An antibody against this site on a bacterial ABM domain-containing protein faces a mixed chemical problem. Aromatic and aliphatic side chains lie among arginines and acids, so a binder must cover greasy surface while giving the neighbouring charges partners or access to water.

Target sequence: MTNRTGAVRLSGFLRCASVEDIQLVETHLPEHLRLTRAEPGCISFDVTQTDDPLIWRVEELFVDRAAFDFHQQRTRASEWFAATSAIPRDYEITAVA

Starting antibody Fv: VH: EVQLQQSGAELVKPGASVKLSCTASGFDIRDAAMHWVKQRPEKGLEWIGRIDLLYEQLKYDPKFQDKATITADTSSNTAYLQLSSLTSEDTAVYYCAGGRLFTAKYWGQGTTLTVSS VL: DIQMTQSPASLSASVGETVTITCRASGNIKKDLAWYQQKQGKSPQLLVYNADELADGVPSRFSGSGSGTQYSLKINSLQPEDFGSYYCQHYGGDLLTFGGGTKLEIK

Folding the sequences together gives this model.
């Protein structure tokens, strides 16, 4: 996937505290990935477990600010967010120049 | 370039209130948490709280829960810290910081608040 | 609530020396720890996050380490610009807690 001028990138970590958190992620992530990757403005969306089983790397790229805002609105209303909202998210969002 | 620009120094009387501001450029405050940190002379850094607009959370250290009110205005890309019922113990430099949800990648220049009769 | 105990409170050292600053947490913080540098009259700057990851632009003479309740910041071959105050911070919960700070002074 290539960067575009005006694209919005999110990168960081989802930091589970317990096996129960990991199970919530594993249960709800497949549908969240499917729905996110189906969004018209989603260029790429990856959530992958690191060598530390509690720590998940998150990498997201959207075509523009409107696409990212649409994703955030859908996410906040999703079963994914309802299940995982208590899991700390250590993210940074940047605009690609 | 990312910058957090804080409002100017304040000299206020005990019992008053003050509202400090922190305007971000180079990123949208909707995409980060904005933290406020207090530093008194010869004291360390104290975390006051954060406003997280990405996930709509507002958190305070219990020490500041009755002292501080954190708000934000996304249209002006500005976070605010209001301090009430000021005493000499509130005399300090106040920093805003942000750029990630928990760690503070960017810091403002600090606002000196002096509470004096 | 997690309490952070930072030591030493002050430290004198010469340019070229290697120093170590420590933070002890009251409970396991799972490497959710940052280190900040504050030079005299300046705002704090992030040095290390996740206990051992250097922030962008931080010289390699800085390193963080630790796990569980015990964490350290090491500064190899001190430079004149390294003198100032250092703070650890726990960030893995609803509350963020700074250590008491370490003032690093030129001997």
């Amino acid at each position: 996937m290539t960067n575009r001028t005006g694209a919005v990138r999110l990168s960081g970590f989802l930091r589970c505290a317990s096996v129960e958190d990991i199970q919530l992620v594993e249960t709800h992530l497949p549908e969240h990935l499917r729905l996110t990757r189906a969004e018209p403005g989603c260029i790429s969306f990856d959530v992958t477990q690191t060598d530390d089983p509690l720590i998940w790397r998150v990498e997201e790229l959207f075509v523009d600010r409107a696409a990212f805002d649409f994703h955030q609105q859908r996410t906040r209303a999703s079963e994914w967010f309802a299940a995982t909202s208590a899991i700390p998210r250590d993210y940074e969002i940047t605009a690609v120049a | 370039e990312v910058q957090l620009q804080q409002s100017g120094a304040e000299l206020v009387k005990p019992g008053a209130s003050v509202k400090l501001s922190c305007t971000a450029s180079g990123f949208d405050i909707r995409d980060a948490a904005m933290h406020w940190v207090k530093q008194r002379p010869e004291k360390g850094l104290e975390w006051i709280g954060r406003i997280d607009l990405l996930y709509e959370q507002l958190k305070y250290d219990p020490k500041f829960q009755d002292k501080a009110t954190i708000t934000a205005d996304t249209s002006s890309n500005t976070a605010y810290l209001q301090l009430s019922s000021l005493t000499s113990e509130d005399t300090a430099v106040y920093y805003c910081a942000g750029g990630r949800l928990f760690t503070a990648k960017y810091w403002g220049q600090g606002t000196t608040l002096t509470v004096s009769s | 609530d997690i309490q952070m105990t930072q030591s030493p409170a002050s430290l004198s050292a010469s340019v070229g020396e290697t120093v170590t600053i420590t933070c002890r947490a009251s409970g396991n913080i799972k490497k959710d720890l940052a280190w900040y540098q504050q030079k005299q009259g300046k705002s704090p700057q992030l040095l290390v996050y996740n206990a051992d990851e250097l922030a962008d632009g931080v010289p390699s003479r800085f390193s963080g380490s630790g796990s569980g309740t015990q964490y350290s910041l090491k500064i190899n071959s001190l430079q004149p610009e390294d003198f100032g105050s250092y703070y650890c911070q726990h960030y893995g919960g609803d509350l963020l807690t700074f250590g008491g700070g370490t003032k690093l002074e030129i001997k």

Every structure here, and every gain, loss or tie, is a computational estimate rather than a measurement. Binder residues are marked heavy or light, and unmarked residues belong to the target. Numbering is sequential along each chain, not by an antibody scheme. Each candidate is compared with the parent, the best design so far.

## Candidate 1: heavy 31

Swapping heavy Asp31 to Trp should make binding weaker. In CDR-H1, the aspartate forms a salt bridge with Arg65 and rests against Ile93. Tryptophan removes the charge and adds bulk, either of which could hurt. The variant cannot be placed reliably on the target, and the parent stays.

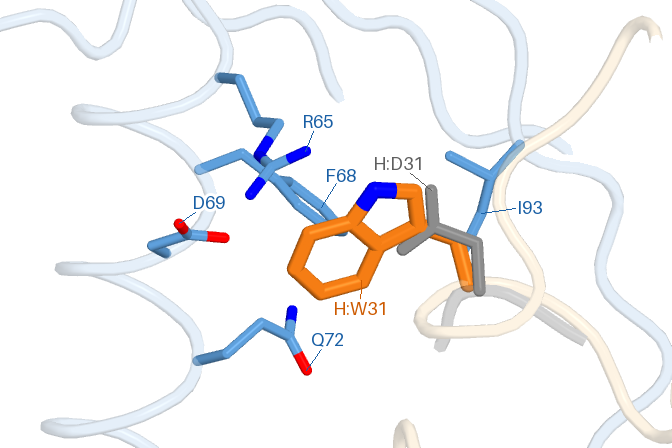
Heavy Asp31 to Trp, with the old side chain gray, the new one orange and target residues, including Arg65 and Ile93, blue. These views use one predicted model apiece and draw its polar contacts as dashes; a bond that most other predictions lack is treated as absent in the text.

## Candidate 2: heavy 101, 105 and 106

With heavy Leu101 to Phe, heavy Lys105 to Leu and heavy Tyr106 to Trp, the predicted hold on the target loosens. In the parent's CDR-H3, the leucine lies against Arg89, the lysine pairs with Glu92 and the tyrosine grazes that same acid. The new pose is uncertain, so no swap can be singled out, and all are dropped.

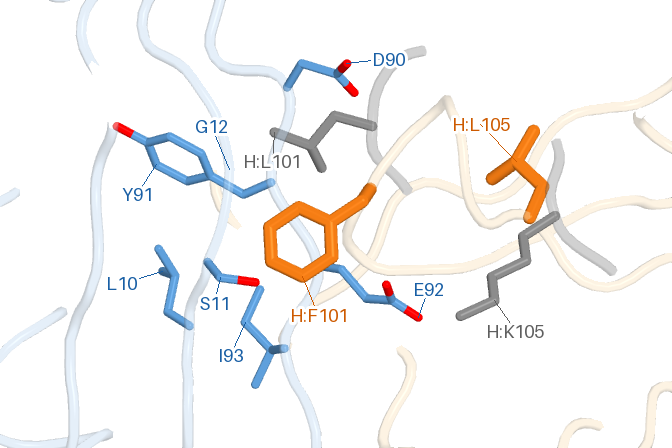
Heavy Leu101 to Phe and heavy Lys105 to Leu, overlaid on the parent's pose near Asp90, Tyr91 and Glu92.

## Candidate 3: heavy 56

In the model, heavy Glu56 to Gly renders the binder far stickier toward the target. The CDR-H2 glutamate only brushes Arg76, and glycine makes no lasting contact. Elsewhere, heavy Leu54 gains packing with Tyr91, heavy Leu101 with Pro88 and heavy Arg100 with Asp90, although that arginine loses its salt bridge to Glu92. Glycine's small size and backbone freedom may let the loops settle better. This becomes the parent.

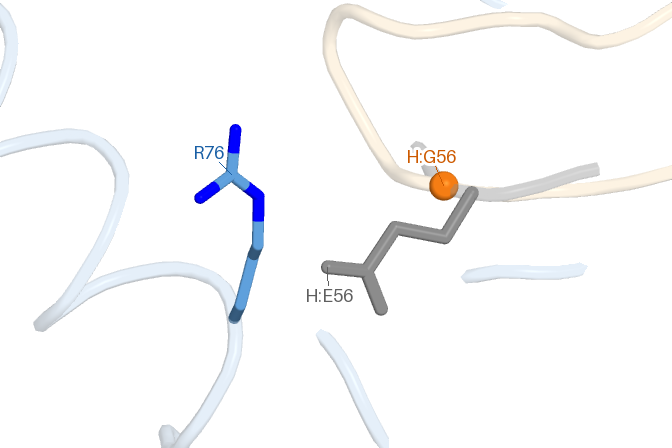
Heavy Glu56 to Gly beside Arg76.

## Candidate 4: heavy 32 and 105

The variant with heavy Ala32 to Lys and heavy Lys105 to Ala has higher predicted affinity than the parent. Neither position holds the target before or after, since heavy Lys105 no longer pairs steadily with Glu92. However, heavy Asp52 now packs against Tyr91 and hydrogen-bonds to it, and heavy Leu54 meets Gln72. The benefit seems indirect, and both swaps carry forward.

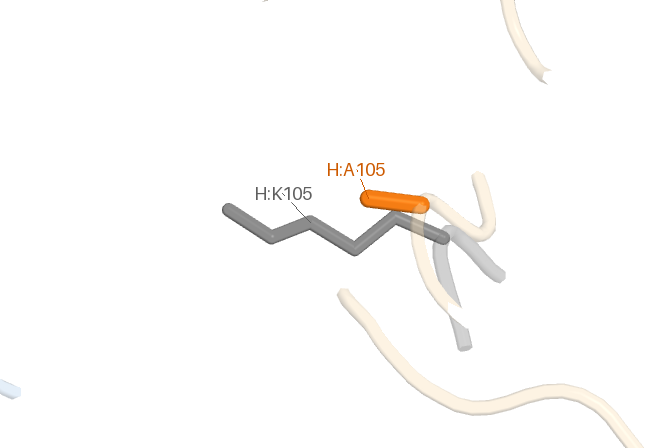
Heavy Lys105 to Ala, with no target residue near enough to draw.

## Candidate 5: heavy 30 and 33, light 94

When heavy Arg30 to Leu, heavy Ala33 to Pro and light Asp94 to Asn enter the parent, computed binding improves. Heavy Arg30 pairs with Asp69 but sits near the like charge of Arg65, whereas leucine merely skims Arg65 and Tyr91. Proline adds packing against Tyr91 that alanine lacks, and light 94 grazes Pro88 either way. Reduced repulsion and new packing may both contribute. The next parent keeps all three swaps.

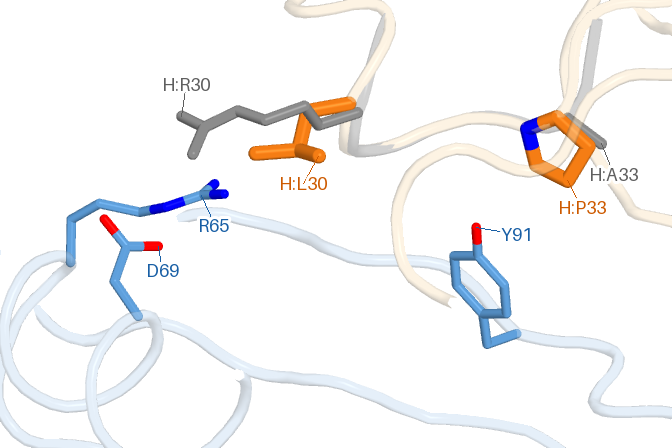
Heavy Arg30 to Leu and heavy Ala33 to Pro, with Arg65, Asp69 and Tyr91.

## Candidate 6: heavy 101

What heavy Leu101 to Asn does to predicted binding is reduce it. Leucine lies against Pro88 and Asp90. Asparagine instead hydrogen-bonds to the Arg89 backbone, while heavy Arg100 loses its bond to the Asp90 backbone. The new polar contact apparently fails to repay those losses, and leucine stays.

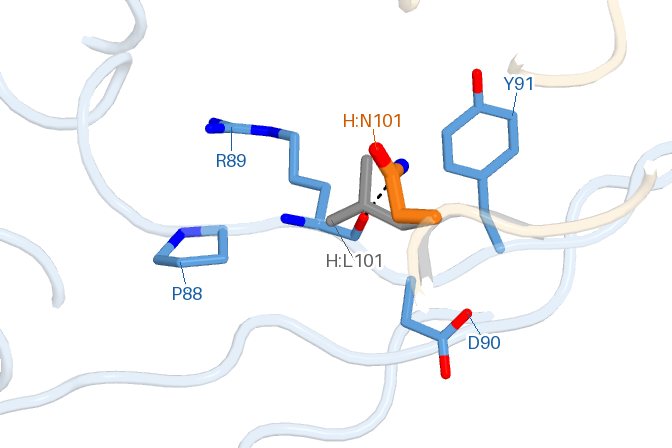
Heavy Leu101 to Asn beside Pro88, Arg89 and Asp90.

## Candidate 7: heavy 53, 57 and 102

Adding heavy Leu53 to Trp, heavy Gln57 to Arg and heavy Phe102 to Asn should make binding much weaker. In the parent, heavy Leu53 has a backbone hydrogen bond to Arg76, heavy Gln57 bonds to the Ser85 backbone, and heavy Phe102 covers Arg15 and Asp90. With no dependable pose, it is unclear which change matters most. None is kept.

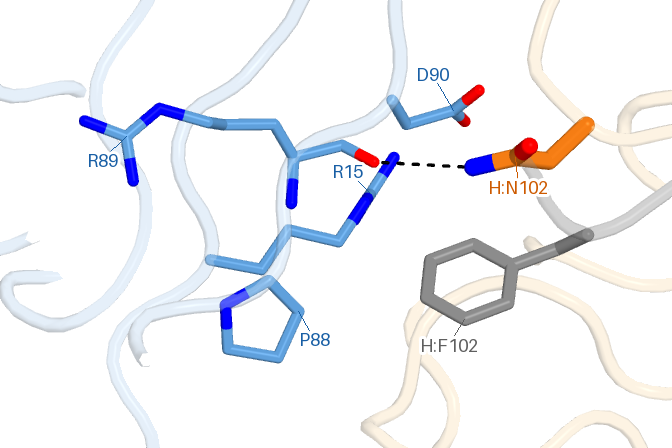
Heavy Phe102 to Asn near Arg15 and Asp90.

## Candidate 8: heavy 56, 101 and 102

With heavy Gly56 to Tyr, heavy Leu101 to His and heavy Phe102 to Tyr, the modelled grip loosens. Each adds contact: heavy Tyr56 leans on Arg76, heavy His101 reaches Arg89 and bonds to its backbone, and heavy Tyr102 hydrogen-bonds to Arg15. Yet heavy Leu53 loses its bond to Arg76, and heavy Leu54 leaves Ile93. The local gains may come at the cost of CDR-H2's fit, and the parent stands.

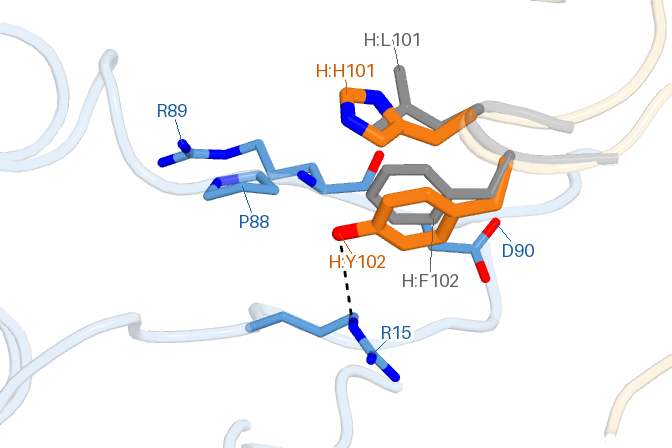
Heavy Leu101 to His and heavy Phe102 to Tyr, with Arg15, Pro88, Arg89 and Asp90.

## Candidate 9: heavy 55 and 101

Heavy Tyr55 to Trp and heavy Leu101 to Tyr are predicted to render the binder less sticky. Tryptophan keeps the contacts with Phe81, Arg89 and Tyr91 and extends to Gln72, Thr75 and Arg76. Heavy Tyr101 adds Arg89 packing and a backbone hydrogen bond to Asp90. However, heavy Pro33 and heavy Asp52 both lose Tyr91, suggesting that larger rings displace more useful interactions. Neither swap is retained.

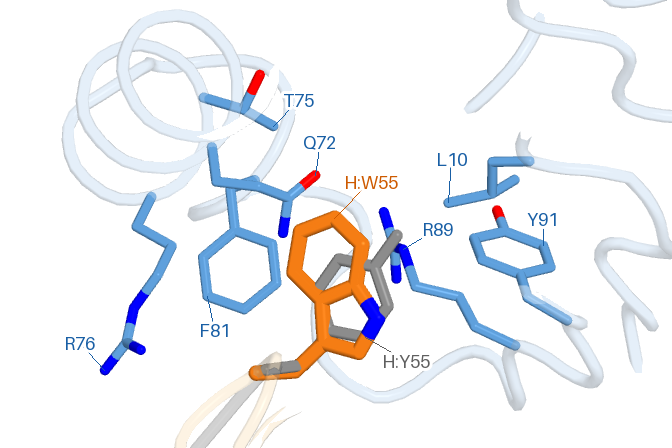
Heavy Tyr55 to Trp among Gln72, Arg76, Phe81, Arg89 and Tyr91.

## Candidate 10: heavy 101

The computed affinity of the heavy Leu101 to Val variant is far lower than the parent's. Valine touches Asp90 and Tyr91 but gives up Pro88, and heavy Arg100 again loses its bond to the Asp90 backbone. Hydrophobicity alone seems insufficient, perhaps because valine is shorter and branches next to the backbone. Leucine remains.

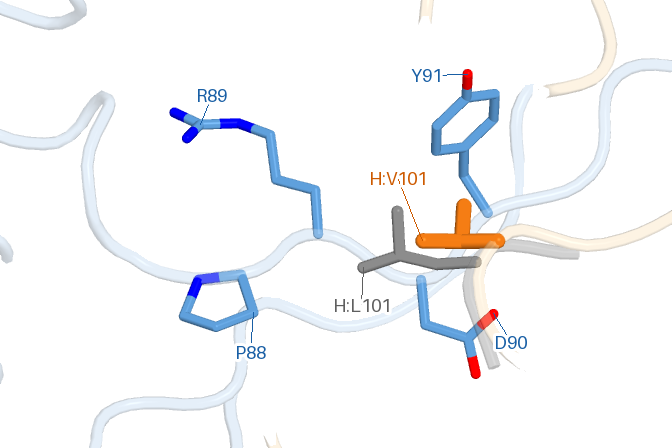
Heavy Leu101 to Val beside Pro88, Asp90 and Tyr91.

## Candidate 11: heavy 55 and 101

When heavy Tyr55 to Phe and heavy Leu101 to Met are introduced, predicted binding declines. Phenylalanine keeps tyrosine's packing partners. Methionine trades Pro88 for Arg89, and the bond from heavy Arg100 to the Asp90 backbone disappears. The resemblance to asparagine and valine points toward heavy 101, though the missing hydroxyl may also matter. The parent is unchanged.

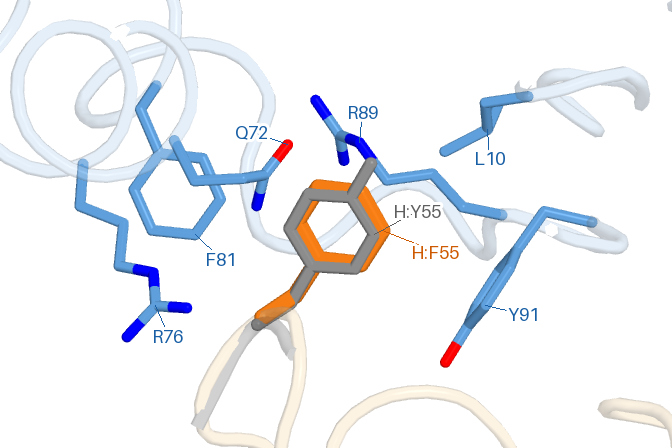
Heavy Tyr55 to Phe among Phe81, Arg89 and Tyr91.

## Candidate 12: heavy 102

The expected effect of heavy Phe102 to Asp is to reduce binding sharply. The parent's ring lies against Arg15 and Asp90. Aspartate could in principle pair with Arg15, but it removes that broad surface and may repel Asp90. No reliable pose emerges to support either idea, and phenylalanine stays.

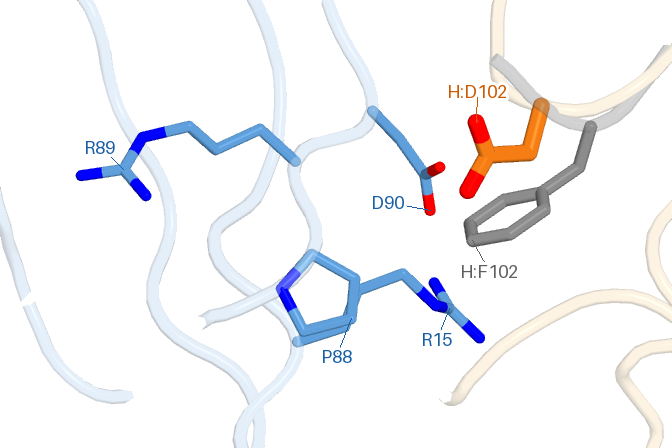
Heavy Phe102 to Asp near Arg15 and Asp90.

## Candidate 13: heavy 54 and 102, light 32

Adding heavy Leu54 to Phe, heavy Phe102 to Arg and light Asp32 to Phe should weaken binding greatly. Heavy Leu54 nestles among Phe68, Gln72, Tyr91 and Ile93, where a ring may not fit. The other swaps remove light Asp32's salt bridge with Arg15 and replace the ring beside that arginine with a like charge. The pose is unresolved, leaving these explanations tentative, and all three are discarded.

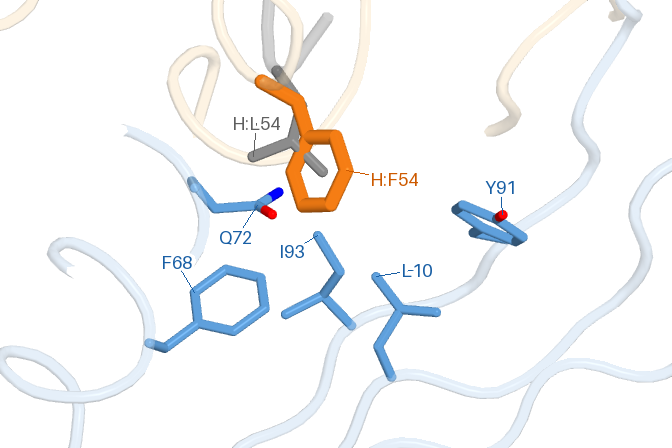
Heavy Leu54 to Phe among Phe68, Gln72, Tyr91 and Ile93.

## Candidate 14: heavy 31 and 55

With heavy Asp31 to Tyr and heavy Tyr55 to Ile, the predicted hold becomes far looser. The swaps remove both the acid paired with Arg65 and the ring lying against Phe81, Arg89 and Tyr91. Either loss could be costly, but the new contacts cannot be assigned with confidence. The parent stays.

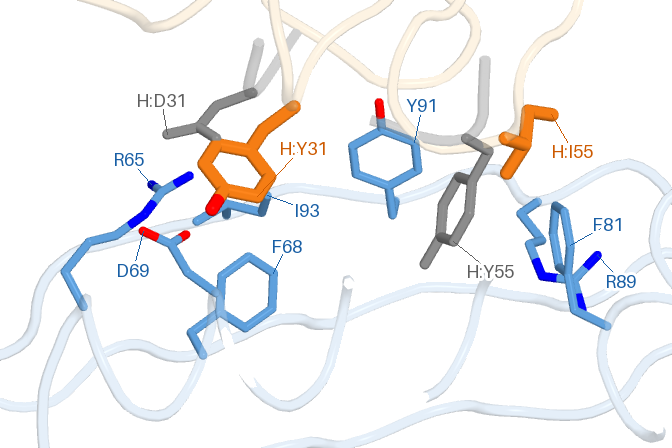
Heavy Tyr55 to Ile and heavy Asp31 to Tyr, overlaid on the parent's pose near Arg65, Phe81 and Tyr91.

## Candidate 15: heavy 30 and 105

As modelled, heavy Leu30 to Glu and heavy Ala105 to Lys leave the binder about as sticky as before. Leucine's contacts are marginal, and glutamate forms no steady pair with nearby Arg65. Heavy 105 stays disengaged with either side chain. Both positions appear tolerant, although opposing effects could cancel. Neither swap is adopted.

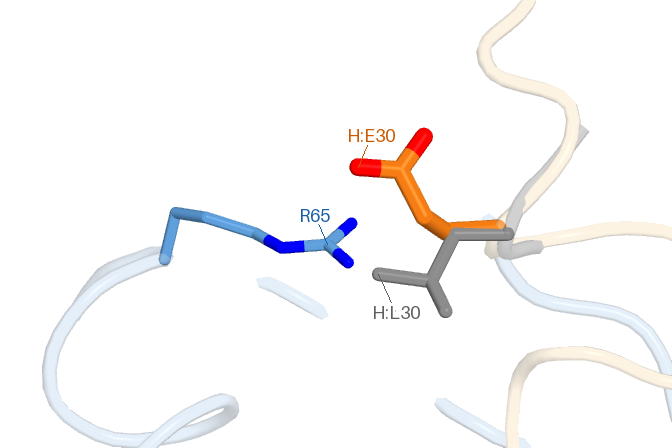
Heavy Leu30 to Glu near Arg65.

## Candidate 16: heavy 30, 56 and 57

The variant with heavy Leu30 to Glu, heavy Gly56 to Glu and heavy Gln57 to Thr has far lower predicted affinity than the parent. Heavy Glu30 only grazes Arg65, heavy Glu56 forms a salt bridge with Arg76, and threonine loses glutamine's bond to Ser85. The pose shifts, breaking the backbone hydrogen bonds between heavy Leu53 and Arg76 and between heavy Arg100 and Asp90. The new ion pair apparently cannot compensate, and the swaps are dropped.

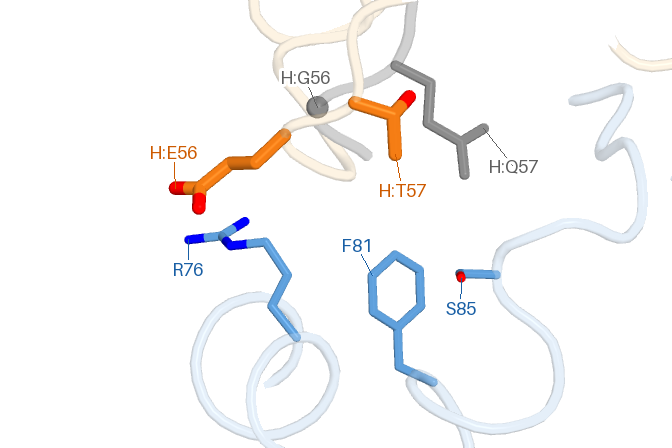
Heavy Gln57 to Thr and heavy Gly56 to Glu, with Arg76, Phe81 and Ser85.

## What the target asks of a binder

The best design is candidate 5, predicted to bind far better than the start, with a confidently modelled interface. It carries heavy Leu30, heavy Lys32, heavy Pro33, heavy Gly56, heavy Ala105 and light Asn94.

Final sequence: VH: EVQLQQSGAELVKPGASVKLSCTASGFDILDKPMHWVKQRPEKGLEWIGRIDLLYGQLKYDPKFQDKATITADTSSNTAYLQLSSLTSEDTAVYYCAGGRLFTAAYWGQGTTLTVSS VL: DIQMTQSPASLSASVGETVTITCRASGNIKKDLAWYQQKQGKSPQLLVYNADELADGVPSRFSGSGSGTQYSLKINSLQPEDFGSYYCQHYGGNLLTFGGGTKLEIK

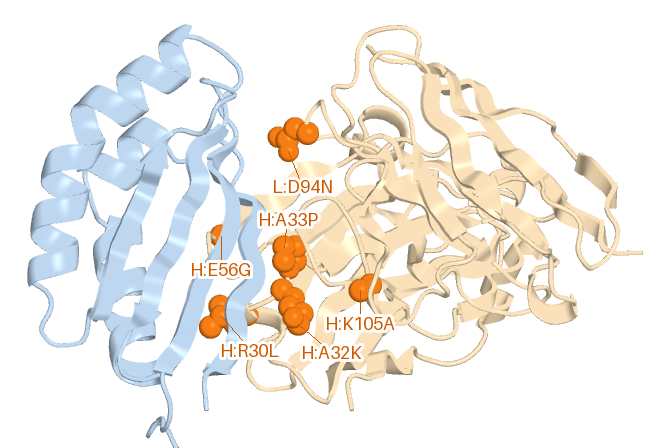
The final complex, with the target pale blue, the binder pale orange and side chains that differ from the start as orange spheres.

The predictions favor close packing around Tyr91, supplied by heavy Pro33, a hydrogen-bonding heavy Asp52, an aliphatic heavy Leu54 and an aromatic heavy Tyr55. Around this core they favor matched charges: heavy Asp31 with Arg65, light Asp32 with Arg15, and heavy Arg100 with Asp90 and Glu92. Most of these preferences rest on contacts or combined swaps. Single swaps directly support the acid at heavy 31, glycine at heavy 56, leucine at heavy 101 and phenylalanine at heavy 102.

The predictions disfavor extra bulk in CDR-H2, replacements for heavy Leu101 and loss of the ring at heavy 102, while heavy 30 and heavy 105 look more forgiving. Above all, they favor preserving the backbone hydrogen bonds at Arg76 and Asp90 and the packing around Tyr91, since candidates that gain contacts while losing these consistently fare worse.